Reshaping a minibinder against uroporphyrinogen-III C-methyltransferase

One arginine stands out at this site, carried on a target loop and lying against a strand of the binder. It belongs to uroporphyrinogen-III C-methyltransferase from Acidilobales, and we approach it with a 65-residue minibinder. Every structure and binding effect here is computed rather than measured.

The target sequence: MKGKVIIVGAGPGDPGLITVKGLEALRRADVVIYDRLIPRELLKEVKPGCELIYAGKQPGRHELEQDEINELLVDRASRGLLVVRLKGGDPYTFGRGEEECEYVVSRGLECEVVPGIPSYVGAAAYAGAPLGGRVYGSSFVVVTGRVAGGDAEMEEYLRRLRELARHVDNVVVLMGVSTAESVLTALAEAKGPSAPALAVMDATMPTQRSLAGTIEDLVRYSREGLLRNPAVIIVGPAALARDRLWRADVERFT

The starting binder: MFDIKNPELYYGYEDEDGLIYTQALFFESDGKEYVATITDNKKKDIIVIYIKEKGGKEYLLIIPR

The predicted pose of the binder on its target:
């Protein structure tokens, strides 16, 4: 019997945000390969005898490189097993799921993808920052804050970001903590330093923390070391909604 | 002053370059539930301690290394 790989998006942290299709795949899996941000509650859903492989960084243990993860996927599926690759967020939203699926398919194996809730969707809901609508902005863009290369690549990235920001209401930056000062400064040039801004750390997790203010305030927070990944940065009128909307609390610890 | 009960370490998270590390702790004190994060930020040479009471107060302490 020929094995299969299913790349499953687990959502941004709250175990209740996995899709029904994702949960059903998880329950059928012979092997689950997962990262550090997967809630323990999801790992309890596996059937008896399922092999659980932790691929993330852990003190005193070897972290698996991407090539090693790819080879595990192929190795287990080649044995006729159902392999679930359980990833935080959504596999195709800056999640590298396409790299893993391309590798699996290149080896003659099936690769299915089950979407998950991306971090910025969870952040918008749980921090009260609606990204699209009539009141708080009718357009938005999602960009990564990670920039490959050196100074020239960064300069071009920031130039393009300023242009984008001038033409959309809300800008969402993922993976932006290491570049936050530069990114927020560029956004301040495009939208004004007093434009509203929000950083949501650990969106949908019990440890969720939000820092709200102007772009200028978030620049200061970045300089003070108060931003940390995983973080979603939202710049624009969406950041003004939170006082009028539901926001998650740490009320769900189970 | 916390009288800590039922402590549970959650996950640890290290940023890509290994210079910022956050550890989370859940605990109870005086019948209330808390979450704490301790972030060792080697880029800024500080330690940030954040404690949140469920549905309540937040505490933030920034410690120079």
């Amino acid at each position: 019997m020929k094995g299969k790989v299913i790349i499953v998006g687990a959502g941004p942290g709250d175990p209740g945000l996995i899709t029904v299709k994702g949960l059903e795949a998880l329950r059928r899996a012979d092997v689950v390969i997962y990262d550090r941000l997967i809630p323990r509650e999801l790992l309890k859903e596996v059937k008896p005898g399922c092999e659980l492989i932790y691929a993330g960084k852990q003190p005193g243990r070897h972290e698996l490189e991407q090539d090693e993860i790819n080879e595990l996927l192929v190795d287990r599926a080649s044995r006729g097993l159902l392999v679930v690759r359980l990833k935080g967020g959504d596999p195709y939203t800056f999640g590298r799921g396409e790299e893993e699926c391309e590798y699996v398919v290149s080896r003659g194996l099936e690769c299915e993808v089950v979407p998950g809730i991306p971090s910025y969707v969870g952040a918008a809901a749980y921090a009260g920052a609606p990204l699209g609508g009539r009141v708080y902005g009718s357009s938005f863009v999602v960009v990564t804050g990670r920039v490959a290369g050196g100074d020239a690549e960064m300069e071009e990235y920031l130039r393009r970001l300023r242009e984008l920001a001038r033409h959309v209401d809300n800008v969402v930056v993922l993976m932006g903590v290491s570049t936050a000062e530069s990114v927020l400064t560029a956004l301040a040039e495009a939208k004004g330093p007093s434009a509203p801004a929000l950083a949501v750390m650990d969106a949908t997790m019990p440890t969720q923390r939000s820092l709200a203010g102007t772009i200028e305030d978030l620049v200061r927070y970045s300089r003070e070391g108060l931003l940390r990944n995983p973080a979603v940065i939202i710049v624009g009128p969406a950041a003004l909604a939170r006082d009028r909307l539901w926001r998650a609390d740490v009320e769900r610890f189970t | 002053m916390f009288d800590i009960k039922n402590p549970e370490l959650y996950y640890g998270y290290e940023d890509e370059d290994g210079l910022i590390y956050t550890q989370a702790l859940f605990f109870e004190s005086d019948g209330k539930e808390y979450v704490a994060t301790i972030t060792d930020n080697k880029k800024k040479d500080i330690i940030v301690i954040y404690i949140k009471e469920k549905g309540g107060k937040e505490y933030l302490l920034i410690i120079p290394r």

That arginine is the target's Arg228, and the binder's Thr22 rests on it. Nearby, the binder's strands cover the target's Pro206, Thr207, Arg209 and Leu226. Substitutions are always in the binder, and each design is built on and compared with the best so far, which we call the working design.

Design 1. The modeled complex suggests that E14Y tightens binding. Glu14, in the first strand, only grazes the target's Arg36 and Lys57, whereas Tyr14 makes a backbone hydrogen bond to Arg36. The ring may help indirectly, by seating the strand better. We carry it forward.

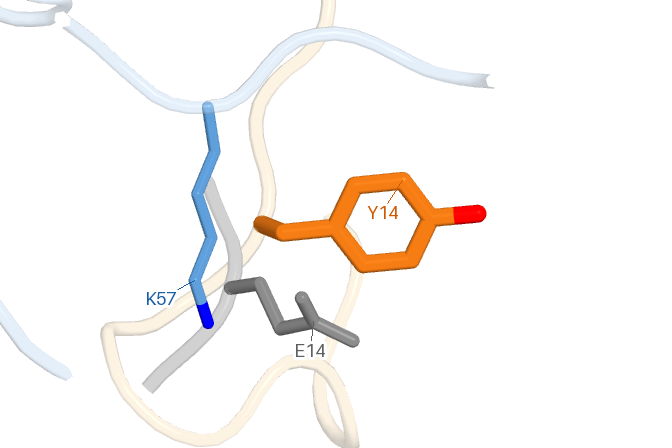
E14Y beside the target's Lys57, with the old side chain gray, the new one orange and target residues blue. In every panel, a dashed line is a polar contact in that particular model; the text goes by what most predictions agree on, which may be fewer bonds.

Design 2. E16D, I20D and Q23F together yield a tighter predicted binder. In its loop, the shorter Asp16 keeps a backbone hydrogen bond to the target's Lys57 but switches its salt bridge from Arg146 to Arg36. Position 20 gives up a faint touch on the target's Arg228, and position 23 has no steady contact either way. Elsewhere, amid some lost packing, the binder's Glu8 pairs with the target's Arg40. Added acid plausibly suits this basic surface, but we cannot apportion credit. All three stay.

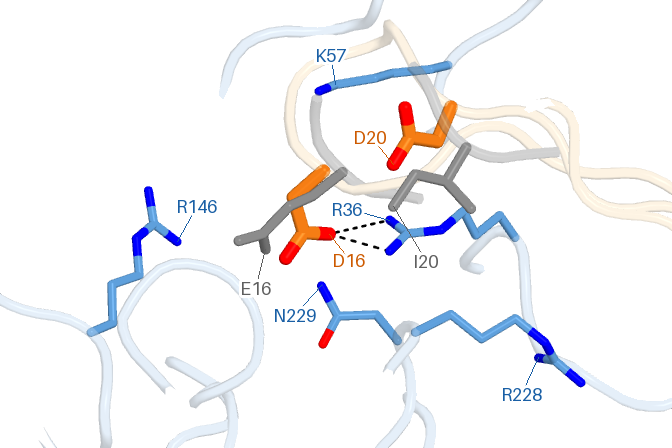
E16D and I20D with the target's Arg36, Lys57, Arg146 and Arg228.

Design 3. The bottom line on D15Y is much poorer predicted binding. Asp15, in the first strand, only brushes the target's Arg36, yet with tyrosine there the binder finds no reliable placement. Perhaps the ring is too large, or the charge matters more than that light contact suggests. Asp15 stays.

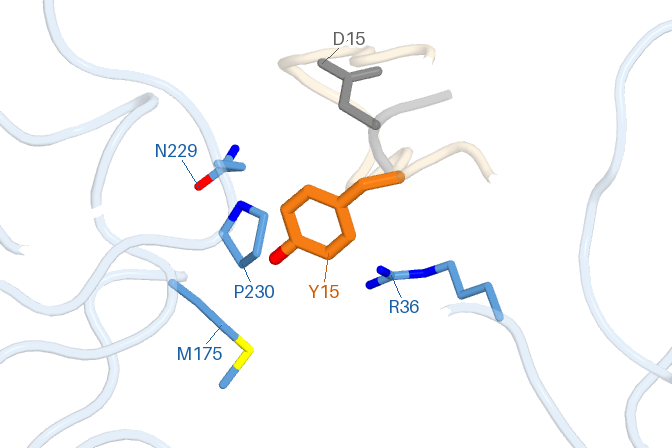
D15Y with the target's Arg36, Met175, Asn229 and Pro230.

Design 4. In silico, Y14R, Y50K and K52N should lower affinity sharply. In the working design, Tyr14 bonds to the target's Arg36 and lies on Gln58 and Pro59. In the fourth strand, Tyr50 rests on the target's Arg209, while Lys52 bonds to the backbone of Gln208 and leans on Val250. The variant has no convincing binding mode. Trading rings for positive charges near arginines looks unfavorable, though no single cause is isolated. We discard it.

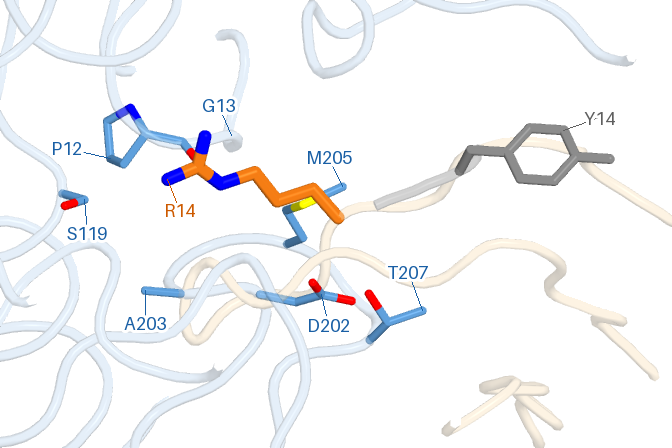
Y14R, overlaid on the earlier design's pose, with the target's Asp202, Met205 and Thr207.

Design 5. With I46L, the binder is predicted to perform like the working design. Either side chain, in the fourth strand, just skims the target's Glu224 and Gly225, so the branching probably matters little. The binder's Tyr21 picks up the target's Pro59 without evident benefit. We keep Ile46.

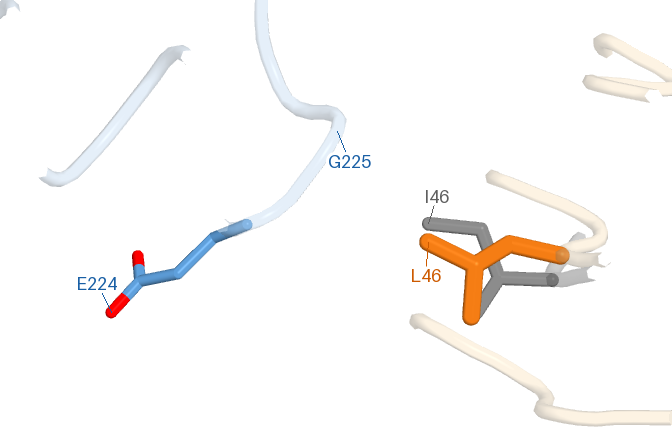
I46L beside the target's Glu224 and Gly225.

Design 6. There is reason to expect that F26A makes binding weaker. Phe26, in the second strand, packs against the target's Pro206 and Arg252, both good partners for an aromatic face. Alanine holds neither, and the binder's Gly55 also loses its backbone bond to the target's Asp249. New packing elsewhere apparently cannot compensate, so Phe26 stays.

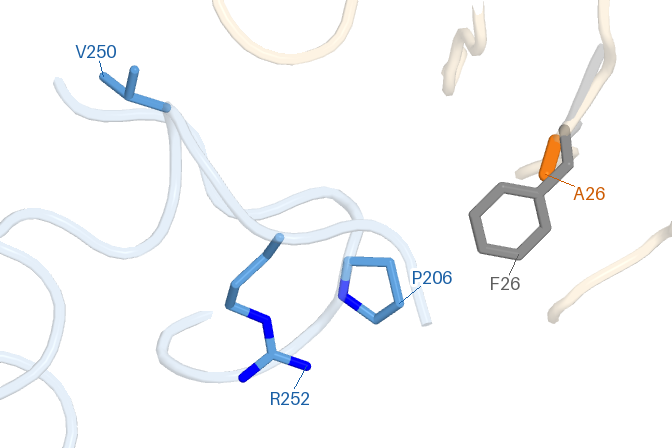
F26A with the target's Pro206, Val250 and Arg252.

Design 7. The model suggests that I46K with G55E loosens binding greatly. Lys46 actually gains contact, packing on the target's Glu224 and bonding to its backbone. Glu55, in a loop, retains the backbone bond to the target's Asp249 but brings acid close to acid. Repulsion is a plausible culprit, though the binder's Glu8 also loses the target's Arg40, and Lys46 may share the blame. Neither substitution is kept.

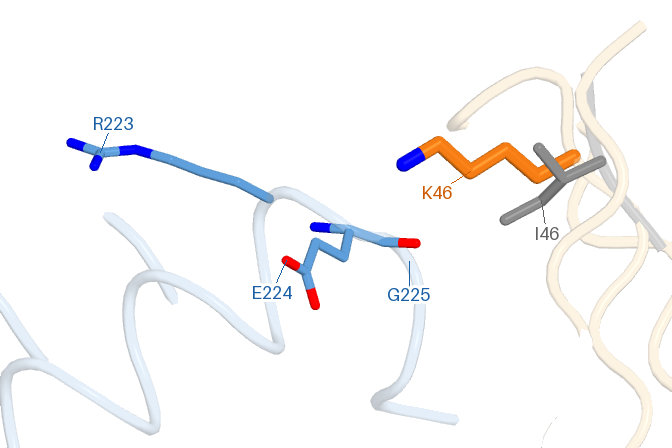
I46K beside the target's Arg223, Glu224 and Gly225.

Design 8. Y11H and T37H, applied to this binder, yield a far looser predicted complex. Tyr11, in the first strand, hydrogen-bonds to the target's Asp202 and Thr207 and packs on Met205. The binder's Thr37, in the third strand, also sits on Thr207. With both histidines, no dependable pose emerges. One may lack tyrosine's reach, or the other may crowd a spot sized for threonine. We drop both.

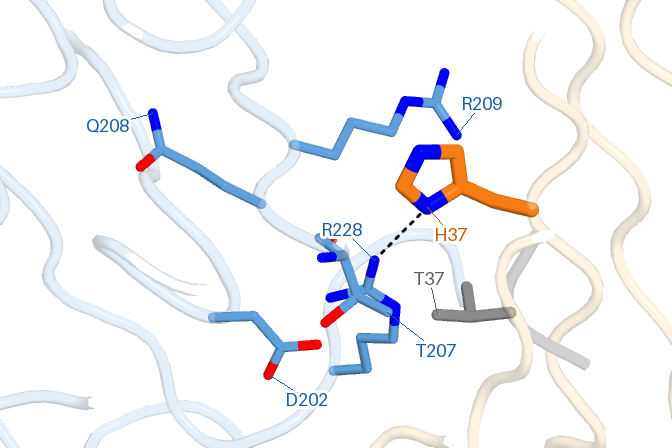
T37H with the target's Asp202, Thr207, Arg209 and Arg228.

Design 9. For K44W, I46L and I62F, the predicted verdict is much poorer binding. The binder's loop residue Lys44 lies on the target's Gly225, Ile46 skims the same turn, and Ile62, in the fifth strand, meets the target's Leu226. The variant cannot be placed with confidence. Since I46L alone is neutral, suspicion falls on the bulky rings, separately or together. The working design stands.

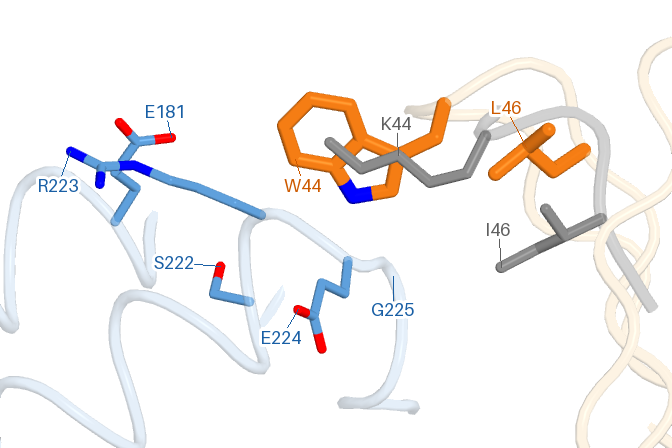
K44W and I46L with the target's Glu181, Arg223, Glu224 and Gly225.

Design 10. By computation, Y10H, K44W and V48P should cut affinity steeply. Tyr10, in the first strand, packs on the target's Pro206, Lys44 on its Gly225, and Val48 lightly meets its Arg209, Gly225 and Leu226. Again no trustworthy complex forms. Proline lacks a backbone hydrogen-bond donor and could disrupt the fourth strand, but the other two substitutions remain suspects. None is retained.

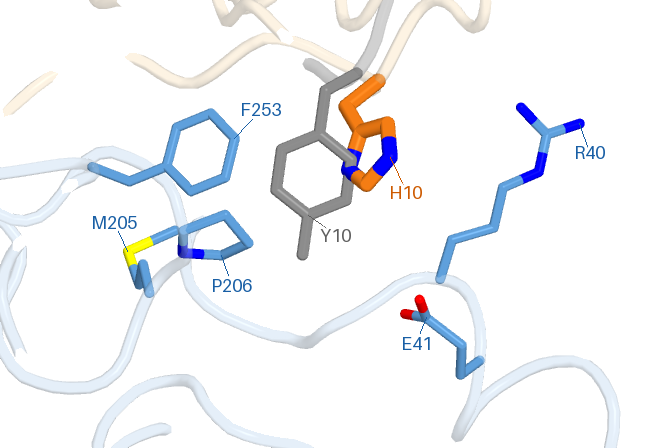
Y10H with the target's Arg40, Met205, Pro206 and Phe253.

Design 11. With G12S, the binder outperforms the working design in prediction. Neither residue steadily touches the target, but the neighbors rearrange. The binder's Tyr11 takes over a hydrogen bond to the target's Arg228 from Tyr13, Asp16 moves its salt bridge from the target's Arg36 to Lys57, and Glu8 lets go of the target's Arg40. Serine is less flexible than glycine and may steady the first strand. We adopt it.

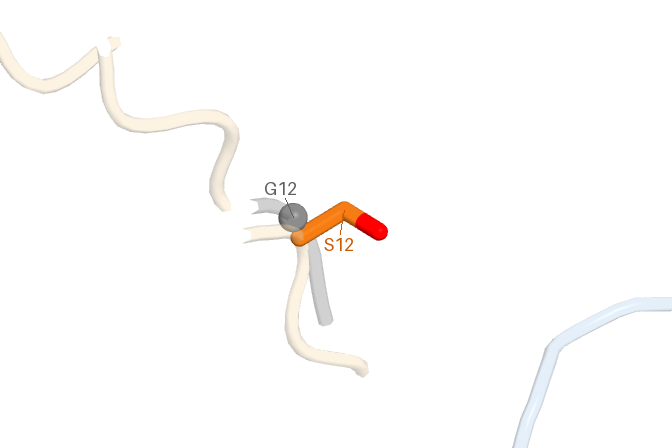
G12S, with no target residue close enough to be drawn.

Design 12. We can expect R65K to make binding neither stronger nor weaker. This terminal residue keeps its positive charge and has no lasting target contact in either form. The binder's Glu8 regains the target's Arg40, with no apparent payoff. Arg65 stays.

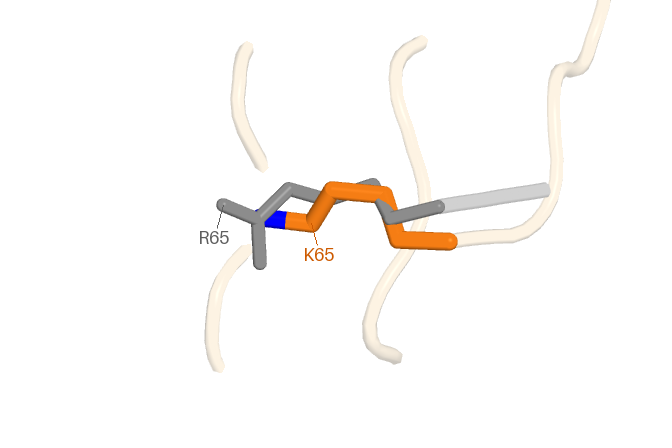
R65K, with no target residue within drawing range.

Design 13. The modeling suggests that Y11E, F26E and K52E loosen binding severely. Tyr11 packs on the target's Leu37, Asp202 and Met205, bonding to Asp202 and Arg228. Phe26 covers the target's Pro206 and Arg252, and Lys52 bonds to the backbone of its Pro206 and Gln208. With three glutamates, no credible pose remains. They probably replace neither the rings' packing nor lysine's hydrogen-bond donor. We set them aside.

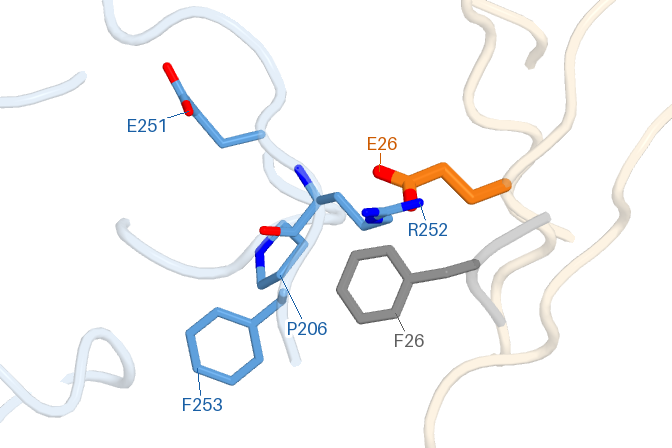
F26E with the target's Pro206, Glu251, Arg252 and Phe253.

Design 14. K52Q, applied alone, yields a looser predicted binder. Lys52 reaches the target's backbone at Pro206 and Gln208 and packs on Val250, while Gln52 sustains none of this. Glutamine can donate hydrogen bonds too, so lysine's length and charge seem to be what count. We keep Lys52.

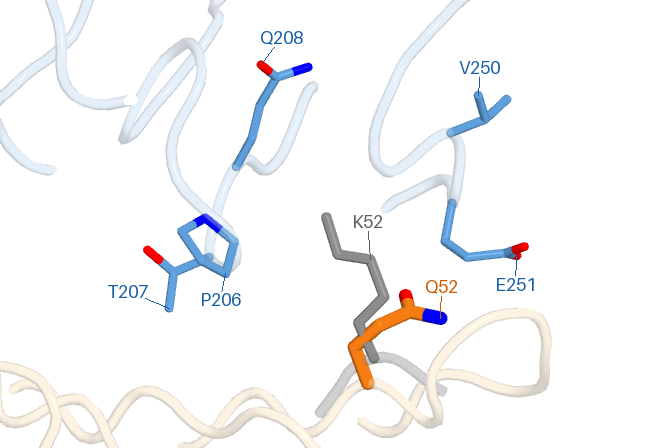
K52Q with the target's Pro206, Thr207, Gln208 and Val250.

Design 15. F26S, F27M and E53L add up to far poorer predicted binding. Ser26 abandons the packing on the target's Pro206 and Arg252, and the binder's Glu8 loses a salt bridge to that arginine. Strand positions 27 and 53 have no steady target contact before or after. The missing ring echoes F26A, but contacts alone do not explain the larger drop. All three are dropped.

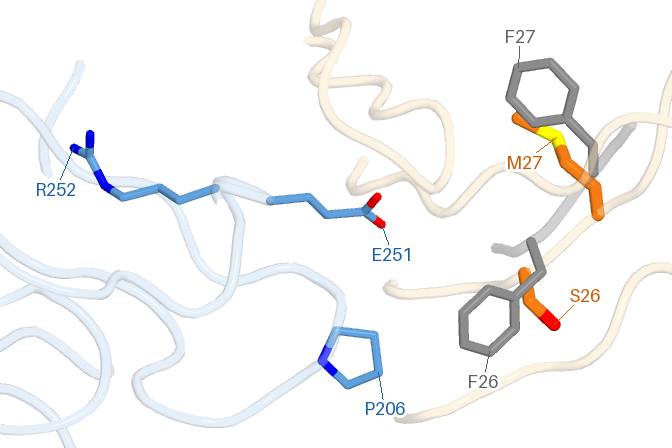
F26S and F27M with the target's Pro206, Glu251 and Arg252.

Design 16. In silico, F26E by itself should lower affinity. Glutamate might conceivably pair with the target's Arg252, but it makes no stable contact, and the packing on Pro206 goes too. The binder's Glu8 and Tyr11 also lose their bonds to the target's Arg252 and Arg228, respectively. Taken with alanine and serine, this points to a need for broad nonpolar surface. Phe26 remains.

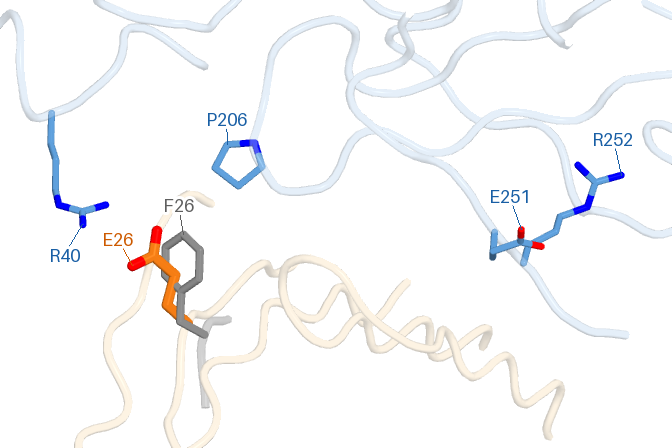
F26E with the target's Arg40, Pro206, Glu251 and Arg252.

Design 17. With L19D and L25F, the binder is predicted to outperform the working design. Both sit in the second strand, without steady target contact before or after, and the binder's Thr37 even loses its packing on the target's Arg228. The contacts do not explain the gain, which might come from overall charge or the binder's own fold. We keep both.

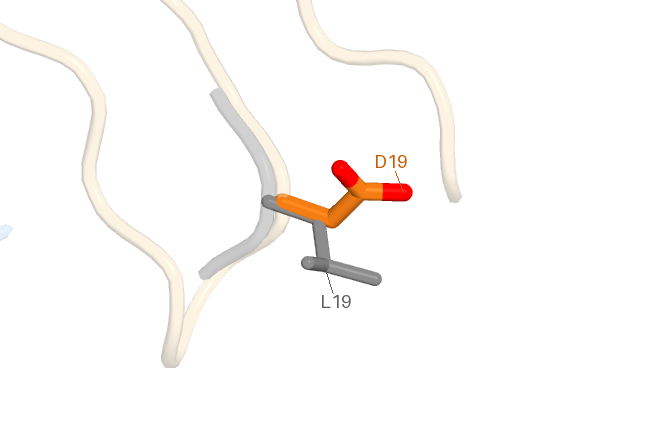
L19D, with no target residue near enough to appear.

This last design is the best overall, carrying G12S, E14Y, E16D, L19D, I20D, Q23F and L25F. It is predicted to bind far better than the start, through a confidently modeled interface.

The final binder: MFDIKNPELYYSYYDDDGDDYTFAFFFESDGKEYVATITDNKKKDIIVIYIKEKGGKEYLLIIPR

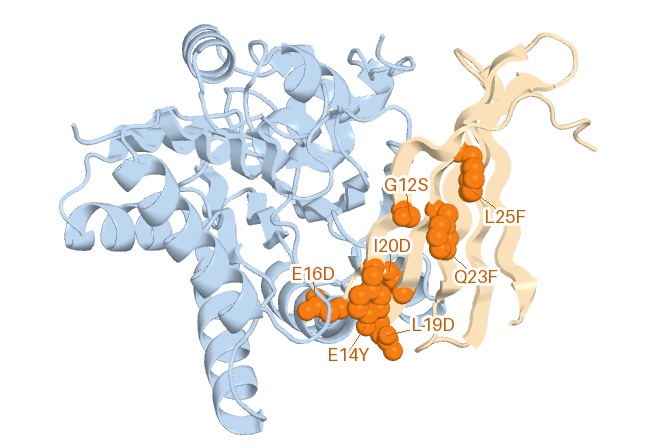
The whole final complex, with the target pale blue, the binder pale orange and side chains that differ from the start as orange spheres.

So what does this target want? The predictions favor a tyrosine-rich first strand. The binder's Tyr10 lies along the target's Met205 to Thr207, Tyr11 bonds to its Asp202 and Arg228, and Tyr13 and Tyr14 flank its Arg36. Small acids follow, with the binder's Asp15 bonding to the target's Asn229, Asp16 to Lys57, and Asp17 to Ser178 and Asn229. Of these positions, only 14 and 15 are tested singly.

Single substitutions also favor the binder's aromatic Phe26 against the target's Pro206 and Arg252, and its long, positive Lys52 at the backbone of the target's Pro206 and Gln208. Away from direct contact, serine is preferred to glycine at binder position 12, and position 46, at the rim, accepts isoleucine or leucine.

The predictions argue against a small or acidic residue at binder position 26, glutamine at 52 and tyrosine at 15. More tentatively, since these come in combinations, they discourage replacing Tyr11, putting large rings at 44 or 62, placing proline in the fourth strand, and setting an acid beside the target's Asp249.